Scientist: The target is a DUF1488 family protein from Comamonadaceae: MTLAFTSGRYSFTPFVNTHPQAGFIARLSIRSGQGVSSHDRVLTFSPHFGTEASALRYAFEQARLWLGARAGSIH

The starting antibody Fv, numbered sequentially along each chain, is: VH: EVQLQQSGTVLARPGASVKMSCEASGYTFTSYHMHWLKKRPGQGLEWIGTITPSSGSASYNQRFKGKAKLTAVTSTSTAYMELSSLTNEDSAVYYCTRQSNDGIAHEAFDYWGQGTTLTVSS VL: DIQMTQTTSSLSASLGDRVTISCRASQDLDDWLTWYQQKPDGTVKLLIYYASNLASGVPSRFSGSGSGTDYSLTISNLEQEDVANYFCQQLDDNRATFGGGTKLEIK

Computed backbone of the complex, before any changes:
Amino acid sequence: MTLAFTSGRYSFTPFVNTHPQAGFIARLSIRSGQGVSSHDRVLTFSPHFGTEASALRYAFEQARLWLGARAGSIH
Amino acid sequence: EVQLQQSGTVLARPGASVKMSCEASGYTFTSYHMHWLKKRPGQGLEWIGTITPSSGSASYNQRFKGKAKLTAVTSTSTAYMELSSLTNEDSAVYYCTRQSNDGIAHEAFDYWGQGTTLTVSS
Amino acid sequence: DIQMTQTTSSLSASLGDRVTISCRASQDLDDWLTWYQQKPDGTVKLLIYYASNLASGVPSRFSGSGSGTDYSLTISNLEQEDVANYFCQQLDDNRATFGGGTKLEIK
């Protein structure tokens, strides 16, 4: 189950990788554009988590924070 | 206040090894990736690698695999880089820097150590 | 790897001038571009992140612009303390590459 969502020109896909000793690593894909003009950037976060659910929730919250900071920026 | 305090200037001979340190303060050490960079005169910065203190995992620029070893000690909030089999090409200023973990500042290096100068000569 | 190019390696200007420093990437960065200032004593600080966002504590005479593969750092009302090396950087999946830097001097 994914917490993916779209806002404006951005698509946010939280996801998780496993680490053999530390558990779960939170990651976030931020995609903009469509088709051949799309850009995809993957963020890998430093905190590790004991469950997949907590890692996903962390990545989702980071996407919300990113989106909020983006809305406040002058471009 | 966030600070990254690096160890002092090193003079070394070819073939030796050196281990330099980067002591972090003013933030939760295990919540941020730490990067190491090399700066030689007349050249741009080179990325050496990343240490993730929460797990001890490191990743490296291919050019520095076998040359550099990155470690972290969470009890002292200190990251280390060991450079082995030194040559004069390793003479440089080396920086540790923290990767931001905050919103759209993610992937920026928001705090830098002062640099450690390494000179390798016969 | 993404290559970062700053074609101007040094730049001289007068106090009060407006200067622009350019950075070109080998690939579209979608504004994931960062600028740093390295003072003559070697200290480095973050200036601009995500192409145009001013870092905390950085004077408003600094600004960033650009998109795609072409980005610029502008310094307005140049001051003596702005003598430094300025360089751009990208980070993709925890791997960084840097521009070669542009040294700014005051004449």
């Amino acid at each position: 189950m994914t917490l993916a969502f779209t806002s404006g020109r951005y698509s946010f896909t939280p996801f998780v990788n496993t680490h053999p000793q530390a558990g779960f690593i939170a990651r976030l894909s931020i995609r903009s554009g469509q088709g051949v003009s799309s850009h995809d950037r993957v963020l890998t976060f430093s905190p590790h988590f004991g469950t997949e659910a907590s890692a996903l929730r962390y990545a989702f919250e980071q996407a919300r924070l990113w989106l909020g900071a983006r809305a406040g920026s002058i471009h | 206040e966030v600070q990254l305090q690096q160890s002092g200037t090193v003079l070394a001979r070819p073939g030796a090894s050196v281990k330099m340190s980067c002591e972090a303060s003013g933030y939760t050490f295990t919540s941020y990736h730490m990067h190491w960079l090399k700066k030689r005169p007349g050249q741009g910065l080179e990325w050496i690698g990343t240490i993730t203190p929460s797990s001890g995992s490191a990743s490296y620029n291919q050019r520095f695999k076998g040359k550099a070893k990155l470690t972290a000690v969470t009890s002292t909030s200190t990251a280390y880089m060991e450079l082995s089999s030194l040559t004069n090409e390793d003479s440089a200023v080396y920086y540790c820097t923290r990767q931001s973990n905050d919103g759209i500042a993610h992937e920026a290096f928001d705090y830098w150590g002062q640099g450690t100068t390494l000179t390798v000569s016969s | 790897d993404i290559q970062m190019t700053q074609t101007t390696s040094s730049l001289s200007a007068s106090l009060g001038d407006r200067v622009t420093i350019s950075c070109r990437a080998s690939q579209d960065l979608d504004d994931w571009l960062t600028w740093y200032q390295q003072k003559p004593d070697g200290t480095v600080k973050l200036l601009i992140y995500y192409a145009s966002n001013l870092a905390s504590g950085v004077p408003s005479r600094f600004s960033g612009s650009g998109s795609g593969t072409d980005y610029s750092l502008t310094i307005s009302n140049l001051e003596q303390e702005d003598v430094a090396n300025y360089f751009c950087q990208q980070l993709d999946d925890n791997r960084a590459t840097f521009g070669g830097g542009t040294k700014l001097e005051i004449k």

All structures and outcomes here are computed predictions, untested by experiment.

Heavy-chain Glu107 in CDR-H3 forms a salt bridge with target Arg41. Is E107S an improvement over the starting template?

Colleague: No, it's a predicted step backward. Serine makes no steady target contact, probably being too short, and it lacks the charge to pair with Arg41.

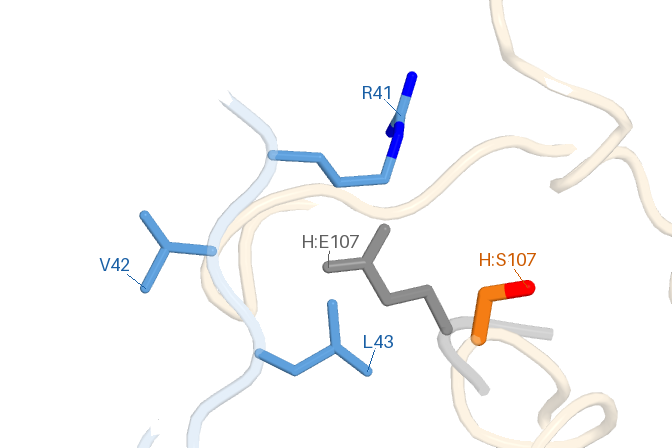
Heavy-chain E107S by target Arg41, Val42 and Leu43, with the old side chain gray, the new one orange and target residues blue. In every panel, a dashed line is a polar contact in that particular model; the text goes by what most predictions agree on, which may be fewer bonds.

Scientist: Light-chain Asp92 in CDR-L3 packs against target Arg41 and forms a salt bridge with it. Is D92L an improvement or a regression?

Colleague: Neither; it's predicted to perform on par. Leucine keeps the packing, which suggests this salt bridge is dispensable.

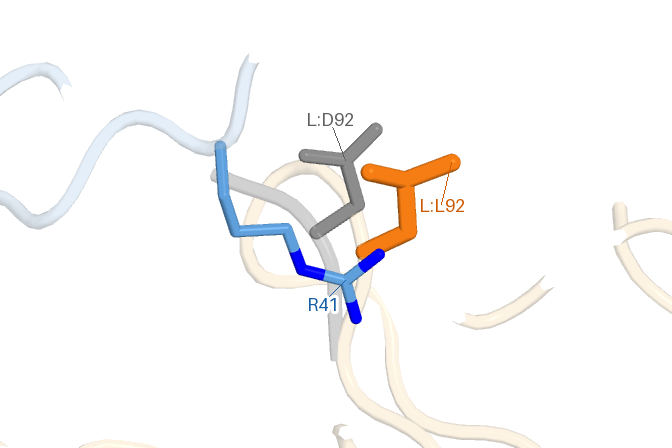
Light-chain D92L beside target Arg41.

Scientist: Light-chain Leu29 in CDR-L1 only grazes target His39 and Arg41. How would you classify L29F?

Colleague: Affinity-reducing, by prediction. Its backbone gains a hydrogen bond to Arg41, so the contacts don't explain the loss. The ring may fit poorly within the loop.

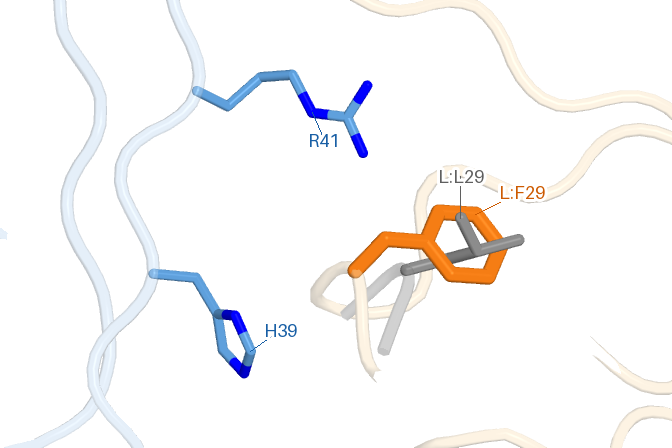
Light-chain L29F near target His39 and Arg41.

Scientist: Heavy-chain His106 in CDR-H3 rests against target Leu43 and Phe45. How does H106F rank?

Colleague: Level with the template in predicted binding. Phenylalanine covers the same residues, so histidine's polar nitrogens seem unnecessary.

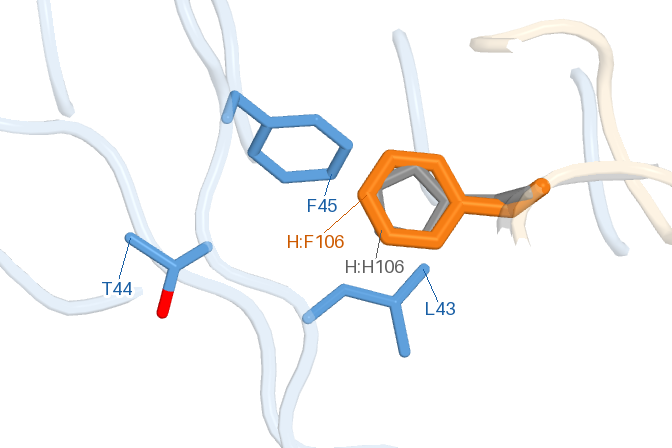
Heavy-chain H106F by target Leu43, Thr44 and Phe45.

Scientist: Heavy-chain Ser31 in CDR-H1 just brushes target Ser46 and Pro47. What's the outcome of S31W?

Colleague: No meaningful shift is predicted. Tryptophan lies against Pro47, but that extra surface apparently adds little.

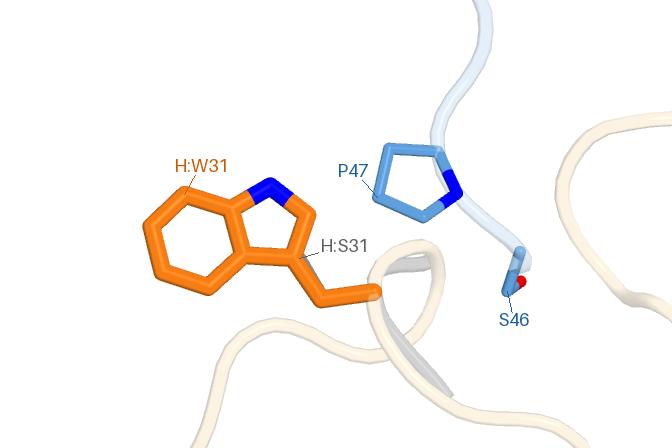
Heavy-chain S31W near target Ser46 and Pro47.

Scientist: Heavy-chain Ser57 in CDR-H2 hydrogen-bonds to target His19. Does S57A improve recognition?

Colleague: No; modelled recognition is unaffected. Alanine packs against His19 instead, so the hydroxyl looks optional.

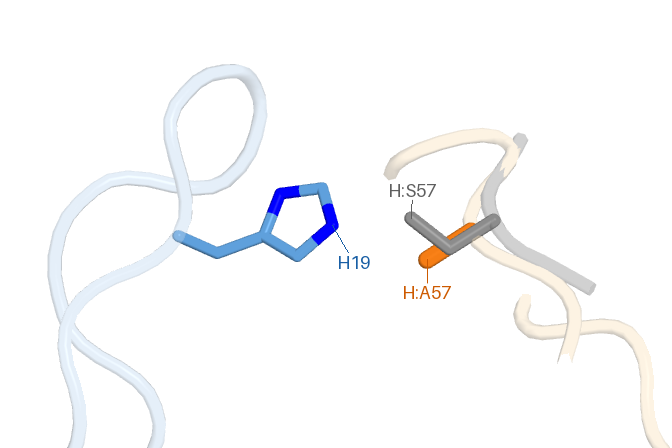
Heavy-chain S57A beside target His19.

Scientist: Back to heavy-chain His106, against target Leu43 and Phe45. Is H106L an improvement?

Colleague: Yes, a predicted improvement, and it becomes the template. Leucine keeps both contacts and reaches target Trp66. The backbone of heavy-chain Gly103 gains hydrogen bonds to target Gln62 and Trp66, while heavy-chain Ile104 leaves Trp66 and target Arg70. Since phenylalanine was neutral, hydrophobicity alone is unlikely to be the reason. Leucine's branched shape may let the loop settle better against the helix.

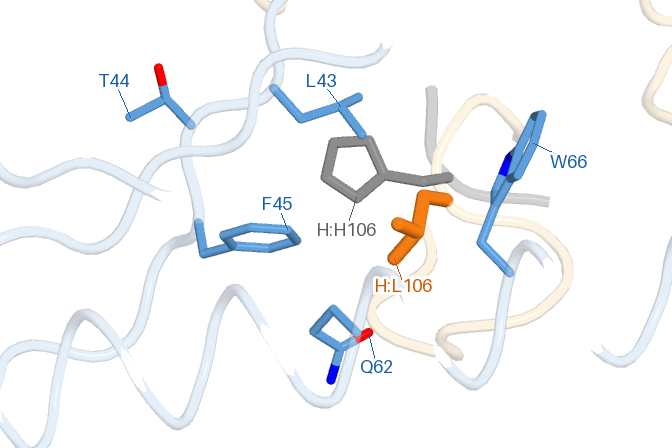
Heavy-chain H106L among target Leu43, Phe45, Gln62 and Trp66.

Scientist: In this template, light-chain Leu29 still hardly meets target His39 and Arg41. Is L29F an improvement or a regression here?

Colleague: A predicted regression. The backbone bond to Arg41 reappears, and heavy-chain Ser54 loses a hydrogen bond to target His48. Losing in both backgrounds suggests the ring itself suits this position poorly.

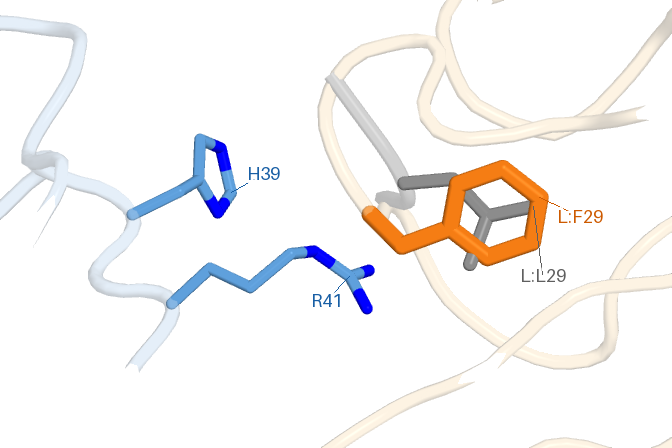
Light-chain L29F in the H106L background, near target His39 and Arg41.

Scientist: Light-chain Trp32 in CDR-L1 sits against target Ile30, Arg41 and Trp66. How would you classify W32F?

Colleague: Strongly affinity-reducing, in the predictions. Phenylalanine touches the same residues, but its smaller ring probably fills the space between them less well. Heavy-chain Asn101 also loses its hydrogen bond to target Tyr58.

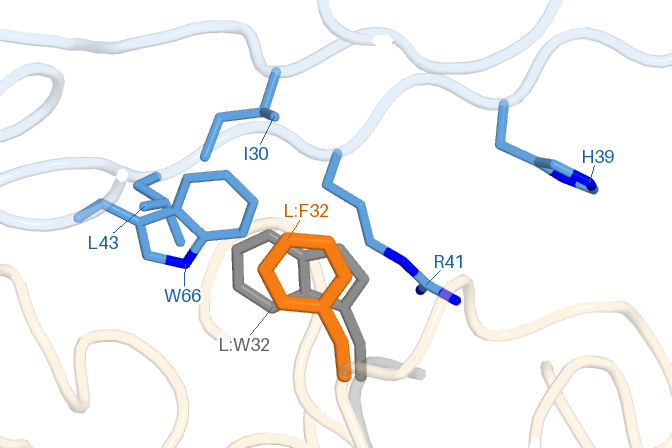
Light-chain W32F among target Ile30, His39, Arg41, Leu43 and Trp66.

Scientist: Heavy-chain Thr30 in CDR-H1 hydrogen-bonds through its backbone to target Ser46. Where does T30V rank?

Colleague: Level with the template, as modelled. The bond survives, as you'd expect when it doesn't involve the side chain.

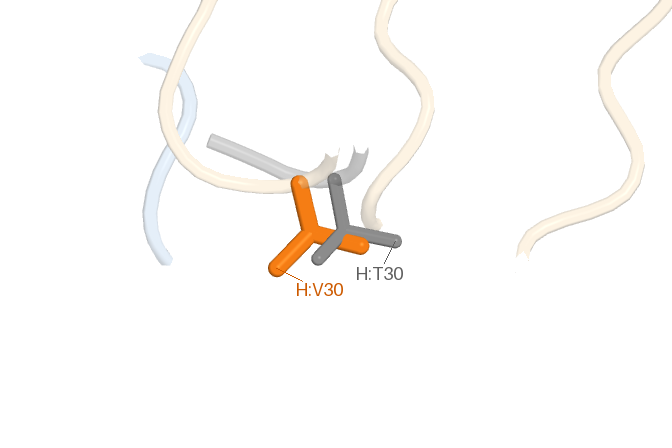
Heavy-chain T30V, with no target residue close enough to be drawn.

Scientist: Heavy-chain Glu107 now only skims target Trp66. What's the outcome of E107R?

Colleague: A large reduction in predicted binding, and the complex can't be modelled with confidence. A long positive side chain near target Arg41 and Arg70 may be repelled or crowded, though no reliable contacts are available to confirm that.

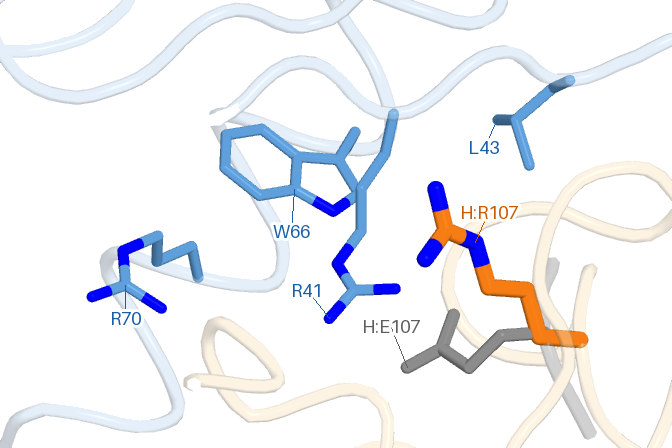
Heavy-chain E107R near target Arg41, Leu43, Trp66 and Arg70.

Scientist: Light-chain Asp92 now packs against target Arg41 without a salt bridge. Does D92E improve recognition?

Colleague: Yes, predicted recognition improves, and D92E joins H106L in the template. Glutamate shows the same packing, so the contacts leave the gain unexplained. Its extra length may place the negative charge more favorably near the arginine.

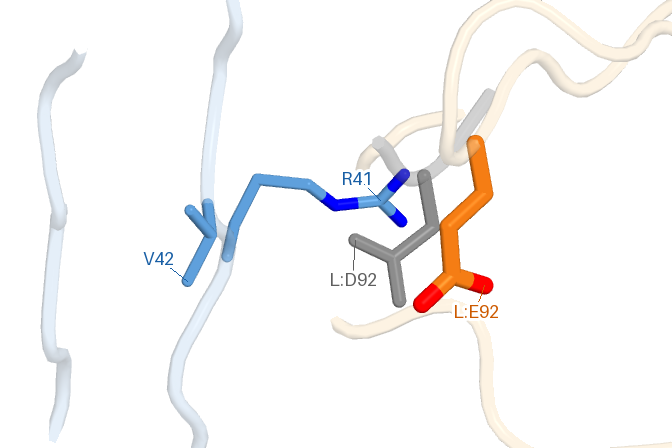
Light-chain D92E by target Arg41 and Val42.

Scientist: Heavy-chain Ile104 in CDR-H3 leans on target Ala69. Is I104S an improvement?

Colleague: No, it's a predicted step backward. Serine makes only glancing contact with target Leu65, Trp66 and Ala69. This nonpolar stretch of helix probably needs a larger hydrophobic partner.

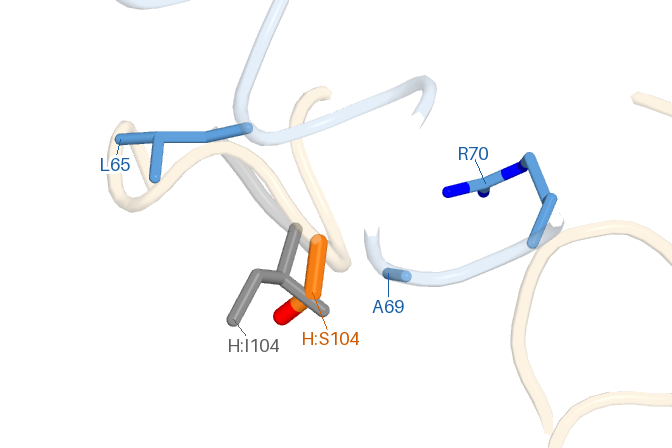
Heavy-chain I104S near target Leu65, Ala69 and Arg70.

Scientist: Heavy-chain Asn101 in CDR-H3 hydrogen-bonds to target Tyr58 and, through its backbone, to target Gln62. Is N101M an improvement or a regression?

Colleague: A regression, by prediction. Methionine gives up both bonds and packs against target Phe45. The lost bonds may matter, or the longer nonpolar side chain may simply fit less well.

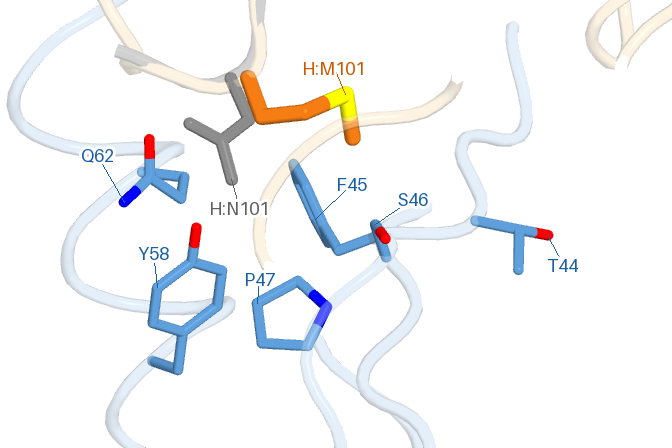
Heavy-chain N101M near target Phe45, Tyr58 and Gln62.

Scientist: Heavy-chain Tyr32 in CDR-H1 makes a backbone hydrogen bond to target Ser46. How would you classify Y32S?

Colleague: Affinity-enhancing, as computed, so the template takes it on. Serine keeps the backbone bond, and removing the ring may relieve crowding, although no new contact accounts for the gain. Heavy-chain Asn101 loses its bonds to target Tyr58 and Gln62 here too, so their loss alone probably doesn't explain the N101M result.

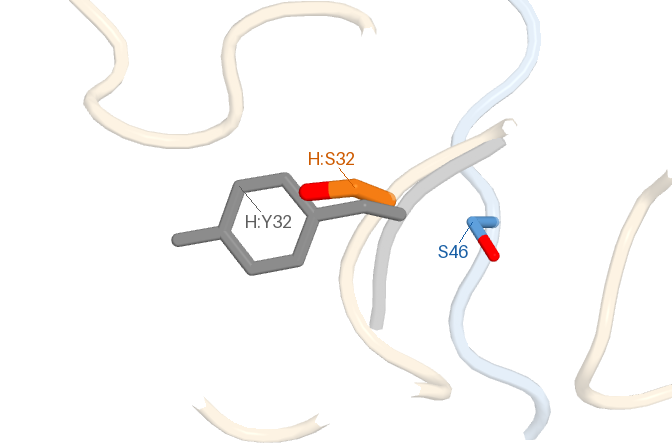
Heavy-chain Y32S beside target Ser46.

Scientist: Heavy-chain Thr30 still has its backbone bond to target Ser46. How does T30S rank?

Colleague: Level with the template in predicted binding. Serine retains the bond, as valine did, so neither threonine's methyl nor its hydroxyl seems necessary.

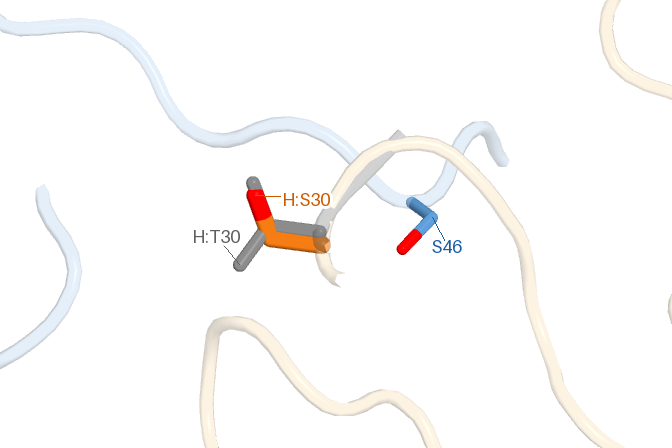
Heavy-chain T30S near target Ser46.

Scientist: Light-chain Trp32 remains against target Ile30, Arg41 and Trp66. What's the outcome of W32D?

Colleague: A large predicted reduction. Aspartate forms a salt bridge with Arg41 but abandons the packing. Light-chain Asp28 also loses its hold on target His39, and light-chain Leu91 its backbone bond to Arg41. Together with W32F, this suggests the site needs tryptophan's broad surface, which a charge pair can't replace.

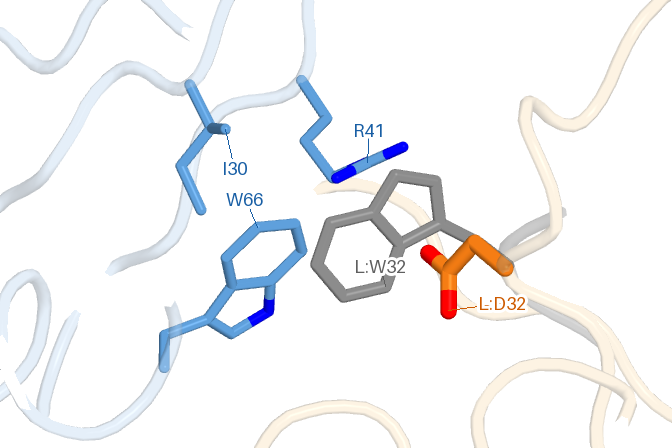
Light-chain W32D among target Ile30, Arg41 and Trp66.

Scientist: Which design comes out best overall?

Colleague: The one carrying heavy-chain Y32S/H106L and light-chain D92E. It's predicted to bind far better than the start, with a confidently modelled interface: VH: EVQLQQSGTVLARPGASVKMSCEASGYTFTSSHMHWLKKRPGQGLEWIGTITPSSGSASYNQRFKGKAKLTAVTSTSTAYMELSSLTNEDSAVYYCTRQSNDGIALEAFDYWGQGTTLTVSS VL: DIQMTQTTSSLSASLGDRVTISCRASQDLDDWLTWYQQKPDGTVKLLIYYASNLASGVPSRFSGSGSGTDYSLTISNLEQEDVANYFCQQLEDNRATFGGGTKLEIK

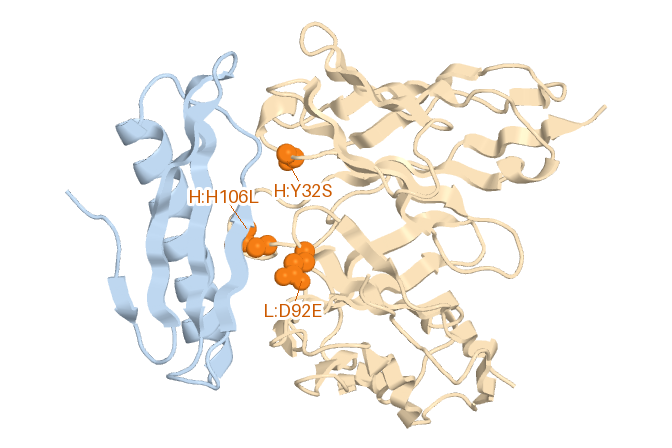
The whole final complex, with the target pale blue, the binder pale orange and side chains that differ from the start as orange spheres.

Scientist: So what does this target want from a binder?

Colleague: The predictions favor well-fitted nonpolar packing around target Trp66. That means tryptophan at light-chain 32, spanning target Ile30, Arg41 and Trp66, with leucine at heavy-chain 106 and a hydrophobic residue like isoleucine at heavy-chain 104, against target Ala69. Light-chain Tyr50 also packs there, though it was never varied.

Near target Arg41, they favor glutamate at both light-chain 92 and heavy-chain 107, even though neither forms a salt bridge in the final model. Target Ser46 is held partly by the CDR-H1 backbone, where serine is preferred to tyrosine at heavy-chain 32. Heavy-chain 30, 31 and 57 tolerate the substitutions tried.

They argue against shrinking light-chain Trp32 or heavy-chain Ile104, and against arginine or serine at heavy-chain 107, methionine at heavy-chain 101 and phenylalanine at light-chain 29.